# A nanobody against an Acinetobacter HPt domain

Look first at a methionine: a flexible, greasy side chain on a helix crowded with acidic residues. It belongs to our target, an HPt domain-containing protein from the Acinetobacter calcoaceticus/baumannii complex.

Target sequence: MYKDFIINQIESSIKNMEDALSLDSKFNQQRQLNETMHYAKGLVTGLGLANVIDLNEYKMYIEDISDQHSALLEKIASNVLGKV

Starting nanobody: QVQLQESGGGLVQAGGSLRLSCAASGHTFSSYAMGWFRQAPGKEREFVGAISKSGDGSSYADSVKDRFTISRDNAKNTVYLEMNNLKPEDTAVYYCAAIKKLRSIRLTEEDVDYWGQGTQVTVSS

Nothing here is measured: the structures and all effects on binding are a model's predictions. Numbering runs sequentially along each chain, without an antibody scheme.

That methionine is Met60. At the start, the binder's CDR3 rests Leu102 and Ile105 against it and makes salt bridges to the target's Asp4 and Glu18. CDR2 hydrogen-bonds to the target's Glu63 and pairs backbone to backbone with its Asn56 and Glu57. Each round makes substitutions in the running best, which begins as this design.

## CDR2 and CDR3 around Glu63 and Met60

Round 1 makes I51A and S52G in CDR2, and predicted binding is weaker. The binder's Ile51 only grazes the target's Met60, but Ser52 hydrogen-bonds to Glu63, and glycine has no hydroxyl to offer. That loss may matter, though the variant cannot be placed reliably on the target.

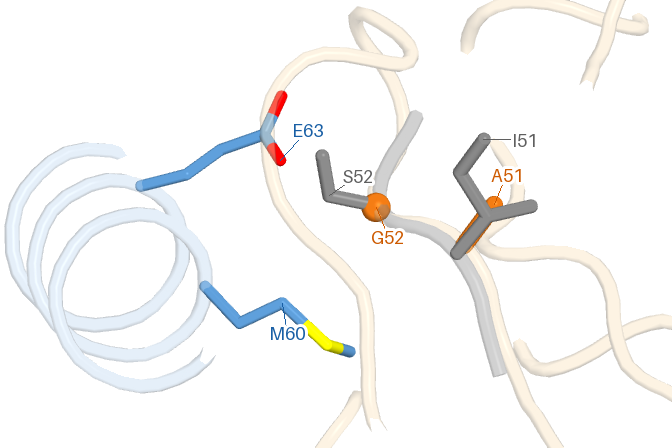
S52G and I51A near Met60 and Glu63, with old side chains gray, new ones orange and target residues blue. Only one of the repeated predictions is pictured each time, with dashes for its possible hydrogen bonds; the description keeps to bonds found in a majority of the models.

Round 2 tries K53T and S54N, which are predicted to impair binding. Both CDR2 residues hydrogen-bond to the target's Glu63, and Lys53 also forms a salt bridge with Asp67. The new arrangement is uncertain, but short, neutral threonine cannot replace that charge.

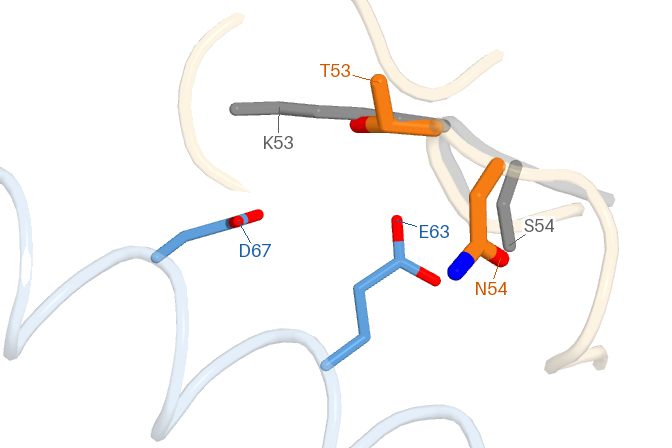
K53T and S54N beside the target's Glu63 and Asp67.

Round 3 moves to CDR3 with R103G and S104V, and predicted affinity is about the same. The binder's Arg103 gives up a salt bridge to the target's Glu18 but escapes the like charge of Lys15, and Gly103 bonds through its backbone to Asp64. Valine forfeits Ser104's hydrogen bond to Glu11, while Leu102 moves from Met60 to Gln68. Gains and losses seem to cancel, and we keep the starting design.

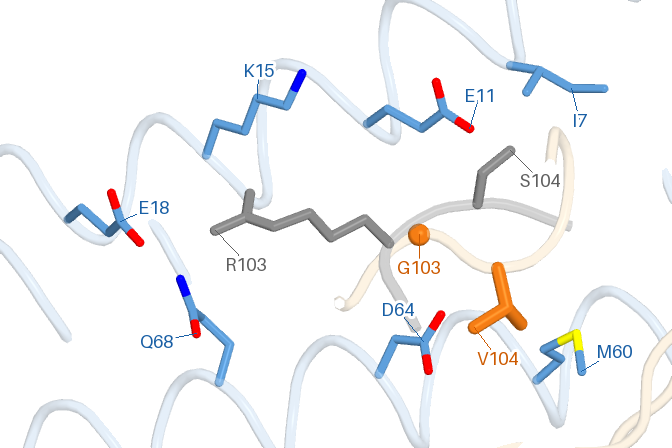
R103G and S104V with target residues including Glu11, Lys15, Glu18 and Asp64.

Round 4 combines S52H, L102F and R103Q, and is disfavored by the calculation. Rings replace the serine bonded to the target's Glu63 and the leucine against Met60, while glutamine removes the charge facing Glu18. Crowding is plausible, but we have no dependable complex to check.

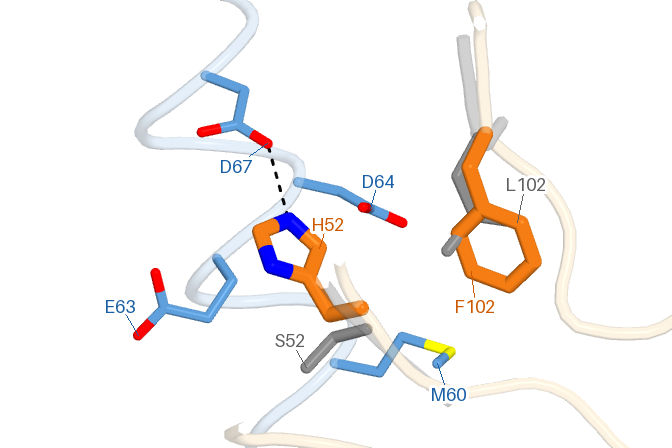
S52H and L102F near the target's Met60, Glu63, Asp64 and Asp67.

Round 5 brings G57A, S58T and L102M, and predicted affinity decreases sharply. In CDR2, Gly57 skims the target's Asn56, Lys59 and Met60, and Ser58 makes the backbone pairing. Even an added methyl might disturb so close an approach, although the binding mode is unresolved and methionine also replaces the leucine against Met60.

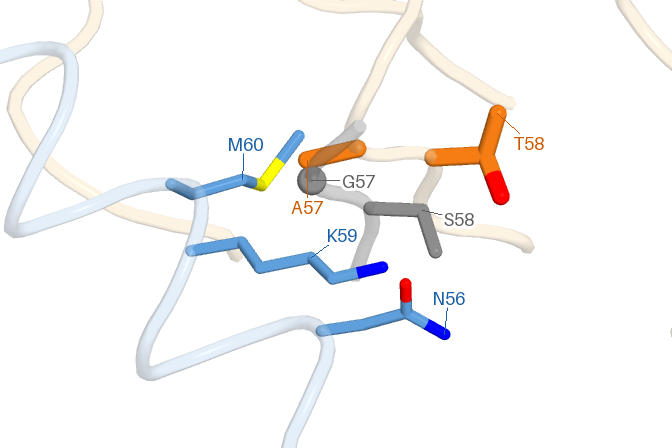
G57A and S58T by the target's Asn56, Lys59 and Met60.

## From Asp4 and Ile7 across to CDR2

Round 6 tests S54Q and R106F, leaving predicted binding essentially unchanged. Gln54 keeps only the backbone bond to the target's Glu63. In CDR3, Phe106 still leans on Ile7 but loses arginine's salt bridge to Asp4. Other contacts rearrange, and a new bridge from the framework's Lys65 to the target's Glu57 may compensate. Neither substitution is kept.

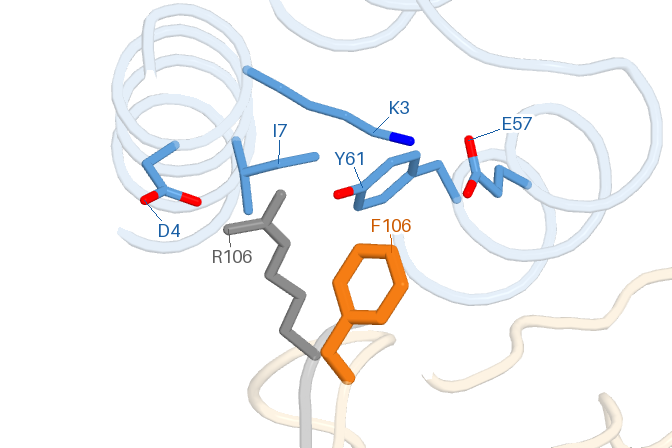
R106F near the target's Lys3, Asp4 and Ile7.

Round 7 pairs G57N with I105V, and predicted binding is much weaker. The binder's Ile105 nestles among the target's Ile7, Glu57, Met60 and Tyr61, a largely nonpolar patch that valine would fill less fully. Asparagine meanwhile adds bulk where CDR2 runs close to the target. With no trustworthy structure, either could be responsible.

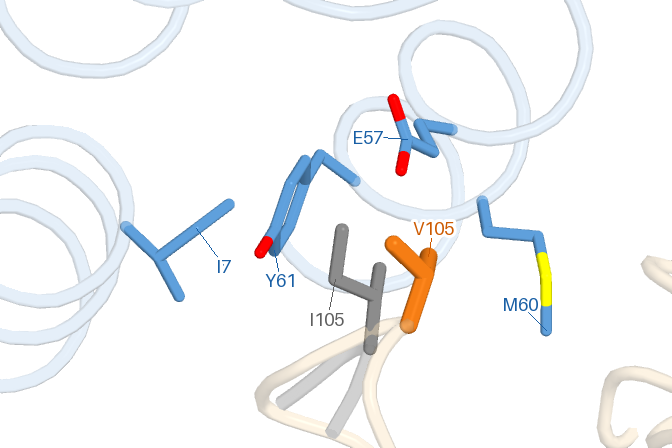
I105V among the target's Ile7, Glu57, Met60 and Tyr61.

Round 8 makes S52E and S59N in CDR2, and is strongly disfavored by the calculation. Glutamate puts a negative charge where serine bonds to the target's Glu63, so repulsion is a reasonable guess. The binder's Ser59 only brushes Glu57 and Met60, and where asparagine would sit is unclear.

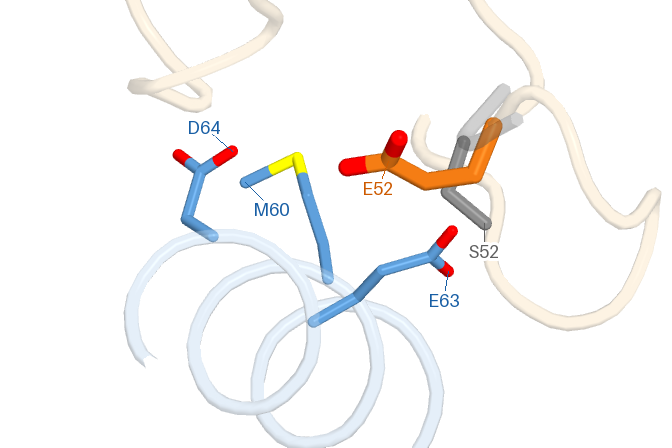
S52E beside the target's Met60, Glu63 and Asp64.

Round 9 introduces A50F, I51L and L102M, which are predicted to weaken binding greatly. All three positions lie by the target's Met60, the two in CDR2 making only light contact. Phenylalanine may be too large for alanine's place, but no credible complex emerges to show it.

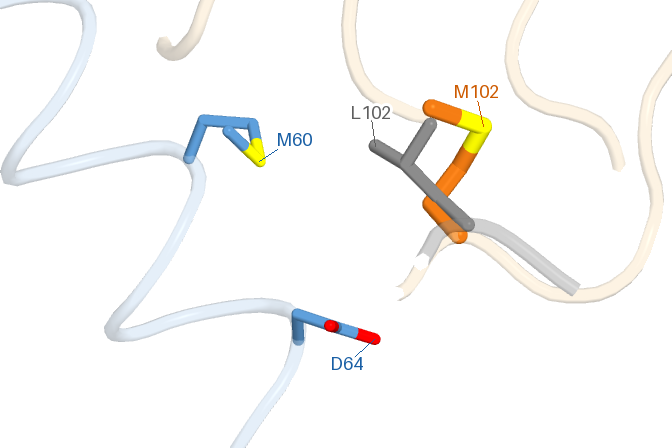
L102M next to the target's Met60 and Asp64.

Round 10 tries D56N and G57E, and predicted affinity falls steeply. The binder's Asp56 lies lightly against the target's Asn56, Lys59 and Glu63. The geometry is left undetermined, but this is another large loss involving Gly57, which suggests that CDR2 needs glycine's small size or backbone freedom there.

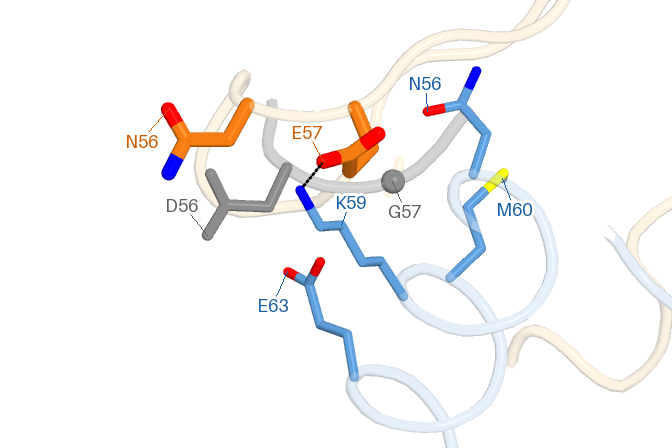
G57E and D56N near the target's Asn56, Lys59, Met60 and Glu63.

## The Met60 patch and its rim

Round 11 installs K53H, L102Y and I105F, and is predicted to impair binding severely. Histidine, mostly neutral, is a poor stand-in for the lysine bridging to the target's Asp67. Two rigid rings also replace the aliphatic side chains on Met60. They may not fit, though the model settles on no clear placement.

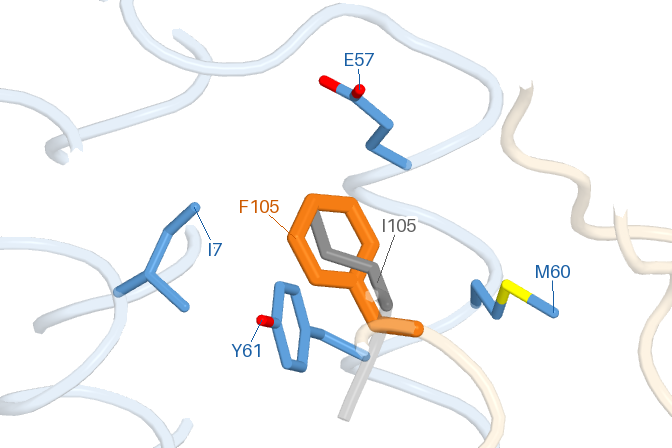
I105F at the target's Ile7, Glu57, Met60 and Tyr61.

Round 12 makes S52N and R106L, and the calculation shows no real preference. Asn52 trades serine's hydrogen bond for packing against the target's Met60 and Glu63. Leu106 holds on to Ile7 without the Asp4 bridge, and the binder's Lys65 again reaches Glu57. The Asp4 bridge looks dispensable, but the starting design remains the running best.

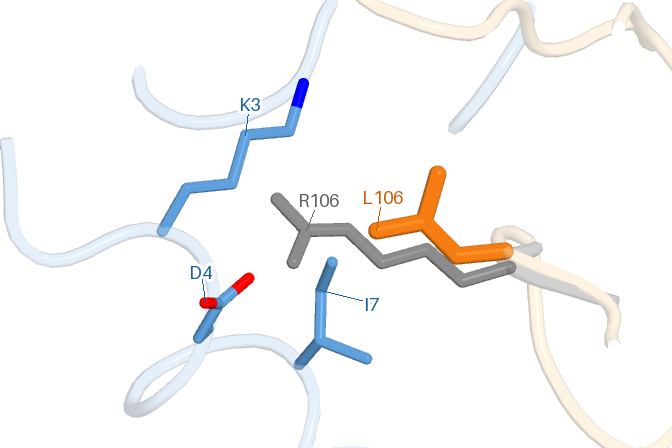
R106L by the target's Lys3, Asp4 and Ile7.

Round 13 couples S58T with I105R, and predicted binding is far weaker. Threonine adds a branch at the CDR2 backbone pairing, and arginine brings a charge to the target's Ile7, Met60 and Tyr61. No reliable pose results. Smaller, aromatic and charged replacements for Ile105 have now all accompanied large losses, hinting at a close fit, though none comes alone.

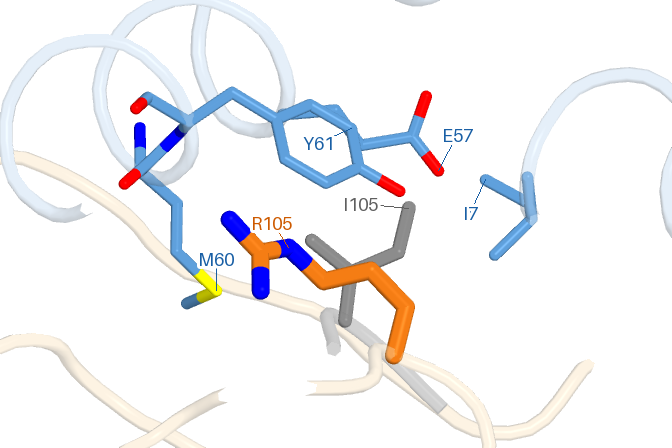
I105R amid the target's Ile7, Glu57, Met60 and Tyr61.

Round 14 tests S58N, S59Y and L102Y, and predicted affinity decreases greatly. Two small CDR2 serines by the target's Glu57 grow larger, as does the leucine on Met60. The added bulk could pry the backbone pairing apart, but the modelled complex is too uncertain to say.

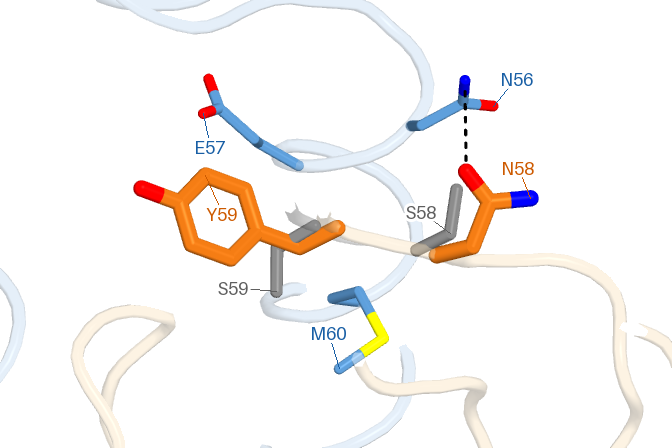
S58N and S59Y near the target's Asn56, Glu57 and Met60.

## The acidic helix face and its neighbors

Round 15 makes K53R and L107R, and is predicted to strengthen binding. In CDR2, lysine bridges to the target's Asp67 alone, whereas arginine's broad guanidinium group bridges to both Glu63 and Asp67. In CDR3, Leu107 has no steady contact, but Arg107 pairs with Asp64. Leu102 also moves from Met60 to Ile14, and Arg103 lets go of Glu18. Both arginines suit this acidic surface, and we cannot divide the credit. This becomes the running best.

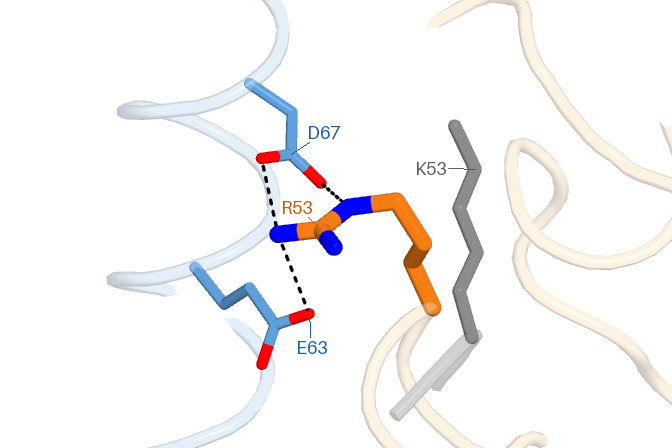
K53R facing the target's Glu63 and Asp67.

Round 16 adds S59G and D111S, and predicted affinity increases. The binder's Ser59, by now resting on the target's Tyr61, becomes a glycine that only grazes Glu57 and Met60. Position 111 in CDR3 makes no lasting contact either way, so direct contacts explain little. Removing a negative charge may help near an acidic target, and salt bridges do appear from Lys101 to the target's Glu18 and from Arg106 to Glu11. We carry both substitutions forward.

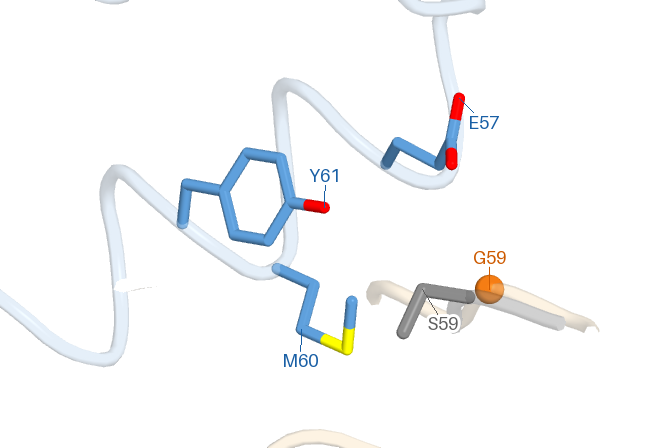
S59G beside the target's Glu57, Met60 and Tyr61.

Round 17 tries S52R and G59I, and is heavily disfavored by the calculation. The binder's Ser52 now fits against the target's Met60 as well as bonding to Glu63. Arginine has a suitable charge but may lack room, as may isoleucine beside Glu57 and Met60. The pose is too doubtful to tell, and the running best stands.

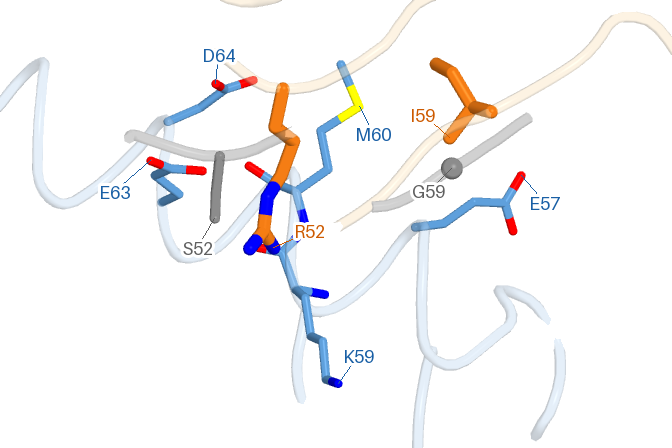
S52R and G59I near the target's Glu57, Met60, Glu63 and Asp64.

Round 18 combines R53K, L102I and R106W, and predicted binding is much weaker. The nanobody shifts, and Lys53 keeps the bridge to the target's Asp67 but not to Glu63. Position 102 leaves Ile14, Asp64, Ile65 and Gln68 for Glu18, Ala71 and Leu72. Trp106 lies on Met60 and Tyr61, giving up arginine's bridges to Asp4 and Glu11. The combined loss of charge pairing probably contributes, and we keep none of it.

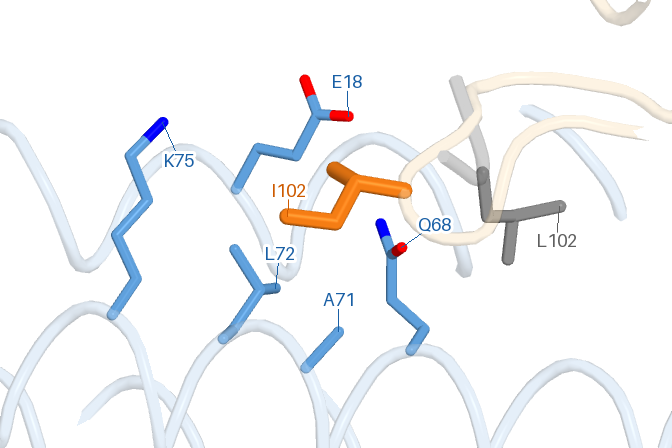
L102I, with the old binder laid onto the new pose, near the target's Glu18, Gln68, Ala71 and Leu72.

Round 19 makes K101R, R103G and S104G in CDR3, and is predicted to improve binding. The pose shifts here too. Arg101 exchanges lysine's salt bridge with the target's Glu18 for a backbone bond to Gln68. Gly103 bonds through its backbone to Glu18 and Gln68, where arginine had only skimmed Glu11 and Ile14. Gly104 gives up serine's packing against Glu11. The glycines may let the loop settle closer, but R103G brought no net gain alongside valine in round 3, so the credit stays with the set, which we keep.

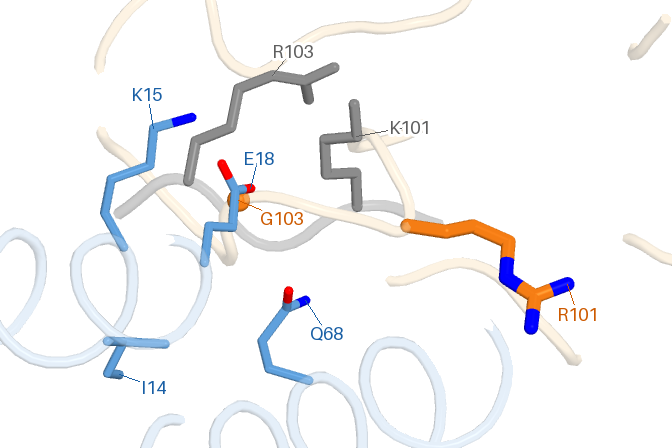
K101R and R103G near the target's Ile14, Lys15, Glu18 and Gln68.

## What the target asks of a binder

The best design overall carries K53R, S59G, K101R, R103G, S104G, L107R and D111S. Its predicted binding is far stronger than at the start, and its interface is modelled with confidence.

Final sequence: QVQLQESGGGLVQAGGSLRLSCAASGHTFSSYAMGWFRQAPGKEREFVGAISRSGDGSGYADSVKDRFTISRDNAKNTVYLEMNNLKPEDTAVYYCAAIKRLGGIRRTEESVDYWGQGTQVTVSS

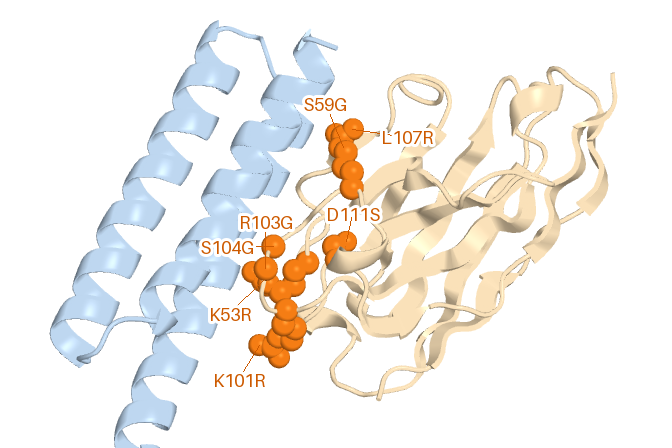
The whole final complex, target pale blue and binder pale orange, with side chains that differ from the start as orange spheres.

The predictions favor positive charge and hydrogen-bond donors for the target's acidic residues. The binder's Arg53 spans Glu63 and Asp67, with Ser52 and Ser54 also bonding to Glu63, while Arg107 ends up bridging to Glu11 and Glu57. For the nonpolar patches they favor aliphatic side chains: Ile105 on the target's Met60, and Leu102, which finishes on Ala71, Leu72 and Lys75.

Where the loops run close, they favor small residues: Gly57 and Gly59 around the backbone pairing of Ser58, and Gly103 and Gly104 where CDR3 meets the target's Gln68. Position 106 is more forgiving, accepting leucine or phenylalanine in the starting pose.

They argue against bulk at binder positions 57 to 59, large or charged residues at 52, losing the charge at 53, rings at 102 and replacing Ile105. Because every round changes several residues together, these preferences are inferred from combinations.